The starting design was a 122-residue nanobody against a tetratricopeptide repeat protein from Microbulbifer.

Target: MRLSFAEFDQDPEKGWRPFYEKRCFGAAQELLSMYIERNPGVAKKNFMLNFHAGQMCAFTGDYEAAETYFRKSYSGRVSSWSNWDAFVDANIAFINSDISDLERAKSKIEQQVTITEGAYPNFPSHLYGKKINLDVVKAFMACIGKSYSIAYHDCRI

Starting design: QVQLQESGGGLVQAGGSLRLSCAASGTTFREKVAGWYRQAPGKEREFVATINPVGLTEYADSVKGRFTISRDNAKNTVYLQMNSLKPEDTAVYYCAVYRPGIDGFEETKYYWGQGTQVTVSS

All structures and binding effects described here were computed, not measured. Numbering runs sequentially along each chain rather than by an antibody scheme.

The binder's CDR2 loop lay against the target's C-terminal residues, Asp154 to Ile157. Its CDR3 loop set Ile102 and Phe105 into two largely hydrophobic patches and formed salt bridges with target Arg17 and Glu21.

## Trial 1: Asp103

The first swap was Asp103 to Gly in CDR3. The aspartate had a salt bridge to target Arg17 and a hydrogen bond to target His52. Predicted affinity stayed level, and the starting design remained the current lead. Gly103 took over Ile102's backbone hydrogen bond to target Tyr152. The aspartate's contacts apparently added little net benefit.

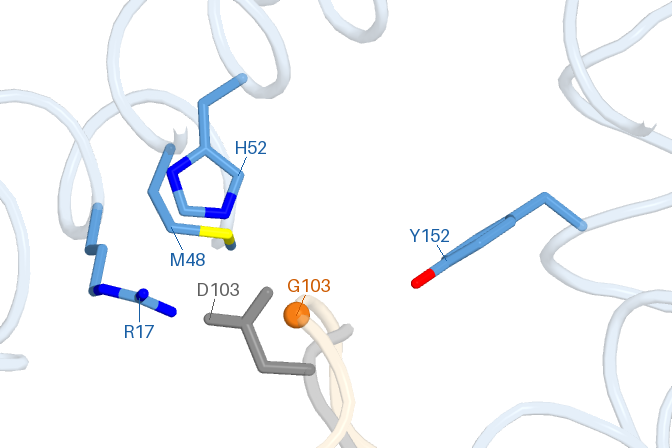
Asp103 to Gly, with the old side chain gray, the new residue orange, and target Arg17, His52 and Tyr152 blue. Throughout, dashed lines are the polar contacts of just the one model drawn; the text follows the consensus of the predictions, so the two can differ.

## Trial 2: Asn52, Leu56, Gly101

This trial combined Asn52 to Tyr and Leu56 to Met in CDR2 with Gly101 to Trp in CDR3. Asn52 had hydrogen-bonded to the backbone of target Cys155 and Arg156, Leu56 had grazed the target, and Gly101's backbone had bonded to Arg156. The variant ranked far lower for predicted binding and could not be placed reliably. The two large rings may have crowded the target's C-terminus.

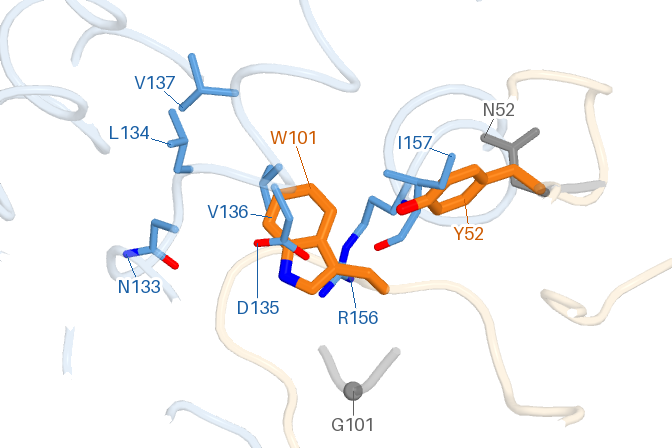
Asn52 to Tyr and Gly101 to Trp, overlaid on the earlier pose near target Asn133, Arg156 and Ile157.

## Trial 3: Asn52, Thr57

Asn52 to Asp altered the same hydrogen-bonding residue, while Thr57 to Ser shortened one that had brushed target Ile157. The complex was predicted to bind far less tightly, and no dependable pose emerged. Aspartate lacks asparagine's hydrogen-bond donor, a plausible cause, although neither swap was tested alone.

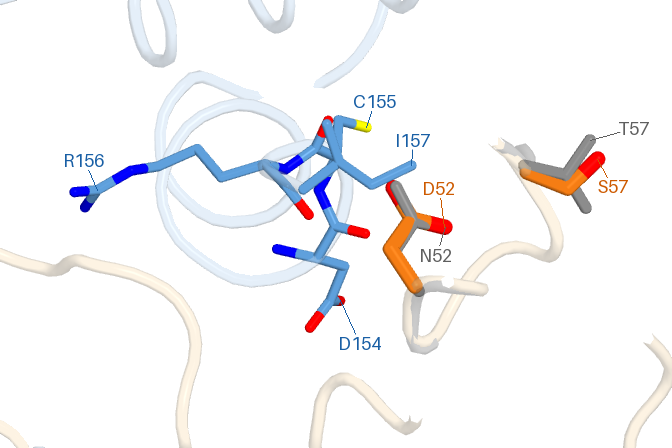
Asn52 to Asp and Thr57 to Ser, overlaid on the earlier pose beside target Asp154 through Ile157.

## Trial 4: Pro100, Gly101

Pro100 to Ile and Gly101 to Asp changed two CDR3 residues that had met target Arg156, through packing and a backbone hydrogen bond respectively. Predicted affinity fell sharply, and the binder's placement became uncertain. Proline and glycine have unusual backbone preferences, so replacing both may have reshaped the loop.

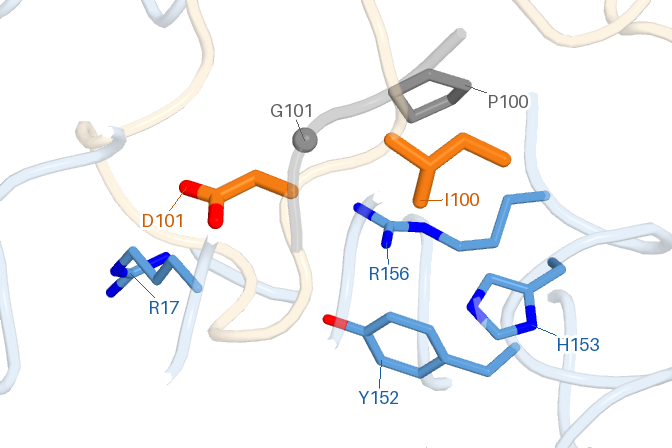
Pro100 to Ile and Gly101 to Asp, with target Arg17, Tyr152 and Arg156.

## Trial 5: Asp103, Phe105

Asp103 to Glu lengthened a partner of target Arg17, and Phe105 to Ile removed a ring nestled among target Trp81, Phe123, Pro124, Leu127 and Ile132. Against the current lead, the variant ranked far lower for predicted binding and had no trustworthy pose. Since position 103 had tolerated glycine, the lost ring seemed the likelier cause, though the longer acid could have contributed.

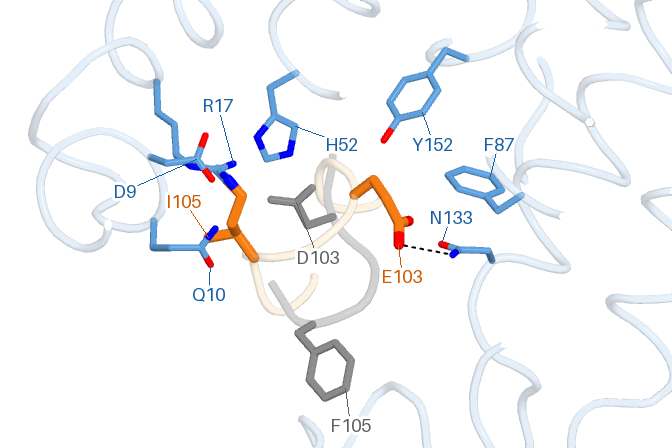
Asp103 to Glu and Phe105 to Ile, with target Arg17, His52 and Phe87.

## Trial 6: Glu31, Ile102

Glu31 to Arg changed a CDR1 residue with no lasting contact, and Ile102 to Leu changed one lying against target Trp16, Tyr20, Gln55 and Tyr152. The complex was predicted to bind more tightly, and this variant became the current lead.

Arg31 formed a salt bridge with target Asp154, despite sitting near the target's positive Arg23. Leu102 kept the aromatic contacts and the backbone bond to Tyr152, while trading target Gln55 for Phe59. Either the charge pair or the more hydrophobic fit could have helped.

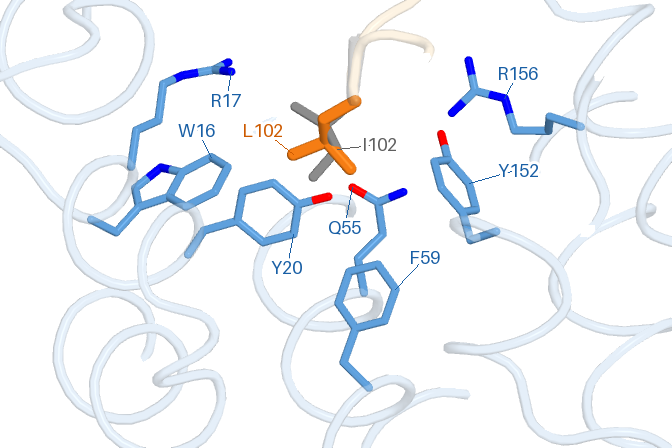
Ile102 to Leu among target Trp16, Tyr20, Gln55, Phe59 and Tyr152.

## Trial 7: Arg99, Glu107

In CDR3, Arg99 to Tyr removed a salt bridge to target Glu21, and Glu107 to Tyr replaced a residue resting on target His126. Predicted affinity dropped steeply. Both tyrosines only skimmed the target, suggesting that neither made up for the contact it replaced.

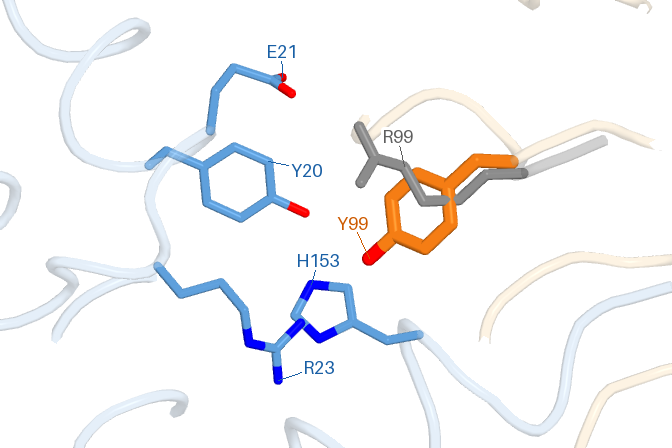
Arg99 to Tyr near target Tyr20, Glu21, Arg23 and His153.

## Trial 8: Asp103

Asp103 to Arg reversed the charge of the residue touching target Arg17 and His52. The variant ranked lower for predicted binding. Arg103 still bonded to His52 and also reached target Met48, but probably repelled Arg17. Elsewhere, binder Arg31 lost its salt bridge and binder Phe105 lost contact with target Trp81.

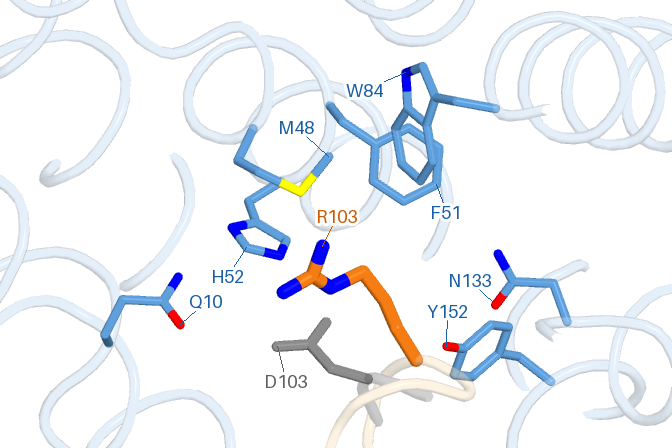
Asp103 to Arg beside target Met48 and His52.

## Trial 9: Val33, Glu107

Val33 to Glu put a charge on a CDR1 residue that had grazed target Arg156 and Ile157, while Glu107 to Asp shortened the side chain on target His126. Modelled binding was far weaker, with no reliable pose. Partly burying the new charge may have been costly, but the two effects could not be separated.

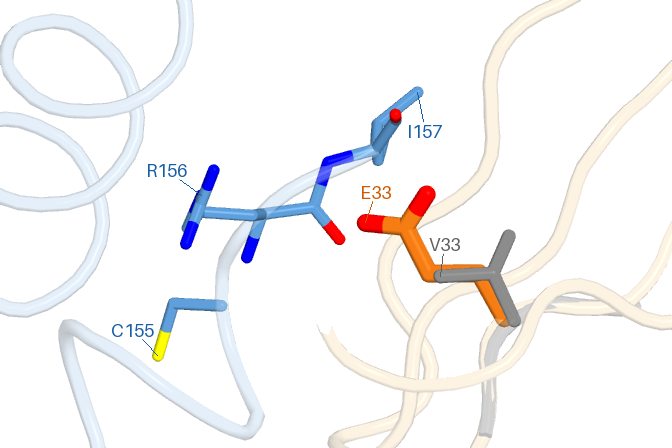
Val33 to Glu, overlaid on the earlier pose near target Cys155, Arg156 and Ile157.

## Trial 10: Thr108

Thr108 to Leu enlarged a CDR3 residue in slight contact with target His126. Predicted affinity held about level, and the swap was not kept. Leu108 settled against His126 as binder Glu107 lost that contact, so one interaction seemingly replaced another.

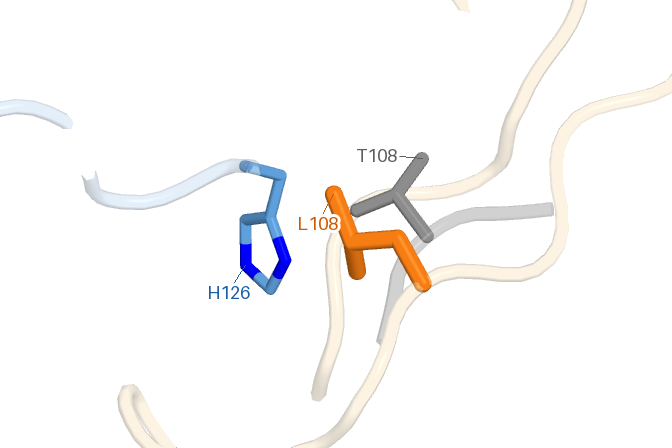
Thr108 to Leu beside target His126.

## Trial 11: Gly104

Gly104 to Pro changed a flexible CDR3 residue that had lightly touched target Leu127 and Asn133. The variant ranked higher for predicted binding and became the current lead. Pro104 made a backbone hydrogen bond to target His126 and took over from Phe105 in contacting target Ile132. Its ring may also have held the loop nearer its bound shape, reducing the cost of ordering it.

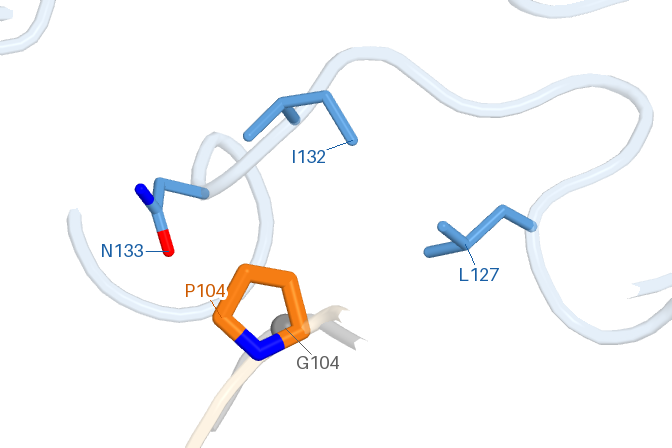
Gly104 to Pro near target Leu127, Ile132 and Asn133.

## Trial 12: Leu56, Gly101, Glu106

The swaps were Leu56 to Ile, Gly101 to Pro and Glu106 to Ile. Leu56 had brushed target Ala142, Cys155 and Ile157, and Gly101's backbone had bonded to target Arg156. Glu106 had a salt bridge to target Arg17 and a backbone bond to target His126. The complex was predicted to bind more tightly, and all three swaps were carried forward.

Ile56 stayed peripheral, both backbone bonds survived, and binder Thr50 gained contact with target Ile157. The salt bridge from position 106 was gone. Further loop stiffening was a plausible explanation, but no single swap could be credited.

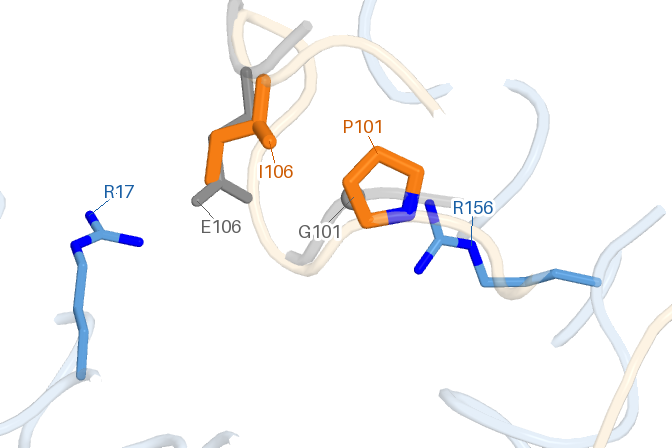
Glu106 to Ile and Gly101 to Pro, with target Arg17 and Arg156.

## Trial 13: Arg31, Pro53

Arg31 to Glu restored the original residue where the arginine now merely sat near target Arg23. Pro53 to His changed a CDR2 residue resting on target Asp154. Predicted affinity fell far below the current lead's. Yet Glu31 paired with Arg23 and touched target His153, and His53 still met Asp154. These contacts did not explain the loss, though removing proline may have loosened CDR2.

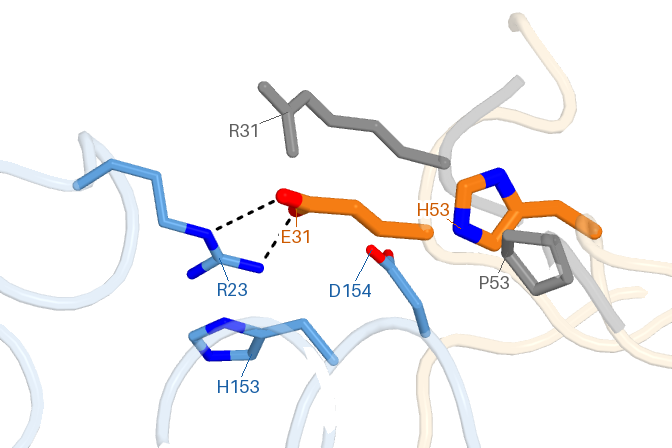
Arg31 to Glu and Pro53 to His, with target Arg23, His153 and Asp154.

## Trial 14: Pro101, Phe105

Pro101 to Tyr replaced a residue bonded to target Arg156, and Phe105 to Tyr added a hydroxyl among target Trp81, Phe123, Pro124 and Leu127. The variant ranked lower for predicted binding. Tyr101 kept the backbone bond, but Tyr105 exchanged Trp81 and Pro124 for target Ile132, and binder Ile106 lost its bond to target His126. The hydroxyl may have suited this patch poorly, or the loop may have lost rigidity.

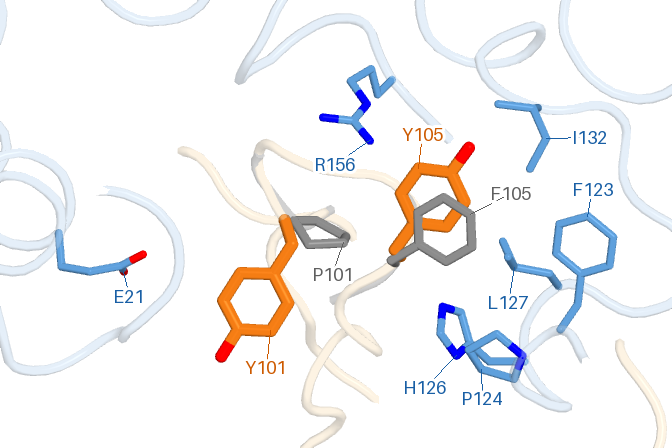
Phe105 to Tyr and Pro101 to Tyr, with target Phe123, Leu127, Ile132 and Arg156.

## Trial 15: Leu102

Leu102 to Phe enlarged the residue among target Trp16, Tyr20, Phe59 and Tyr152. The complex was predicted to bind about as tightly, so the current lead stood. Phe102 additionally reached target His52, Gln55 and Met56, but binder Asp103 lost its bond to His52 and the packing around target Ile157 shifted. Gains and losses may have cancelled.

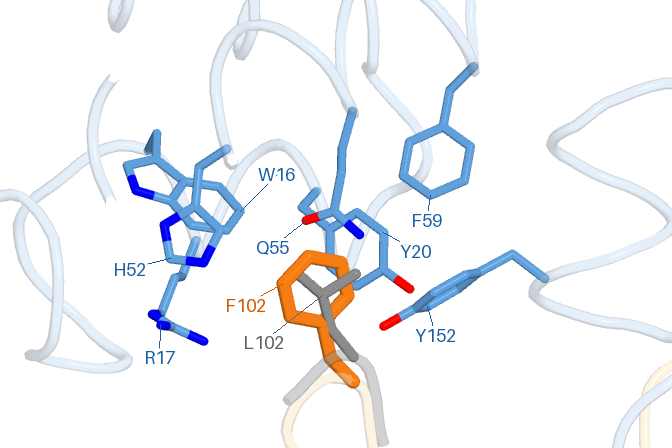
Leu102 to Phe among target Trp16, Tyr20, His52, Phe59 and Tyr152.

## The final design

The best design came from trial 12 and ranked far above the start for predicted binding. It carried Glu31 to Arg, Leu56 to Ile, Gly101 to Pro, Ile102 to Leu, Gly104 to Pro and Glu106 to Ile, and its interface was modelled with confidence.

Final design: QVQLQESGGGLVQAGGSLRLSCAASGTTFRRKVAGWYRQAPGKEREFVATINPVGITEYADSVKGRFTISRDNAKNTVYLQMNSLKPEDTAVYYCAVYRPPLDPFIETKYYWGQGTQVTVSS

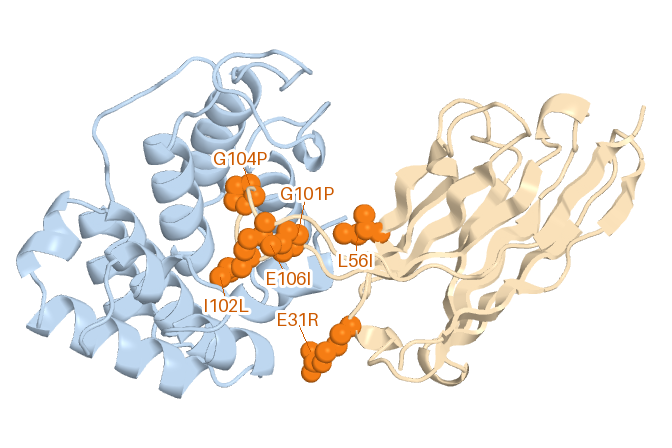
The final complex, with the target pale blue, the binder pale orange, and side chains that differ from the start as orange spheres.

## What this target wants

The predictions favored two hydrophobic anchors in the binder's CDR3: leucine or phenylalanine at 102, against target Trp16, Tyr20, Phe59 and Tyr152, and phenylalanine at 105, against target Trp81, Phe123 and Leu127. They also favored proline at binder position 104, and possibly 101, with backbone bonds to target His126 and Arg156. The better designs kept binder Asn52 and Pro53 on the target's C-terminus, Pro100 on target Arg156 and Arg99 paired with target Glu21, although these residues, like Phe105, were only changed in combinations.

The salt bridges to target Arg17 each appeared dispensable, but arginine at binder position 103 was disfavored. Combined swaps also cautioned against large rings at binder positions 52 and 101 and acids at 33, 52 and 101. Added contacts alone did not ensure tighter predicted binding.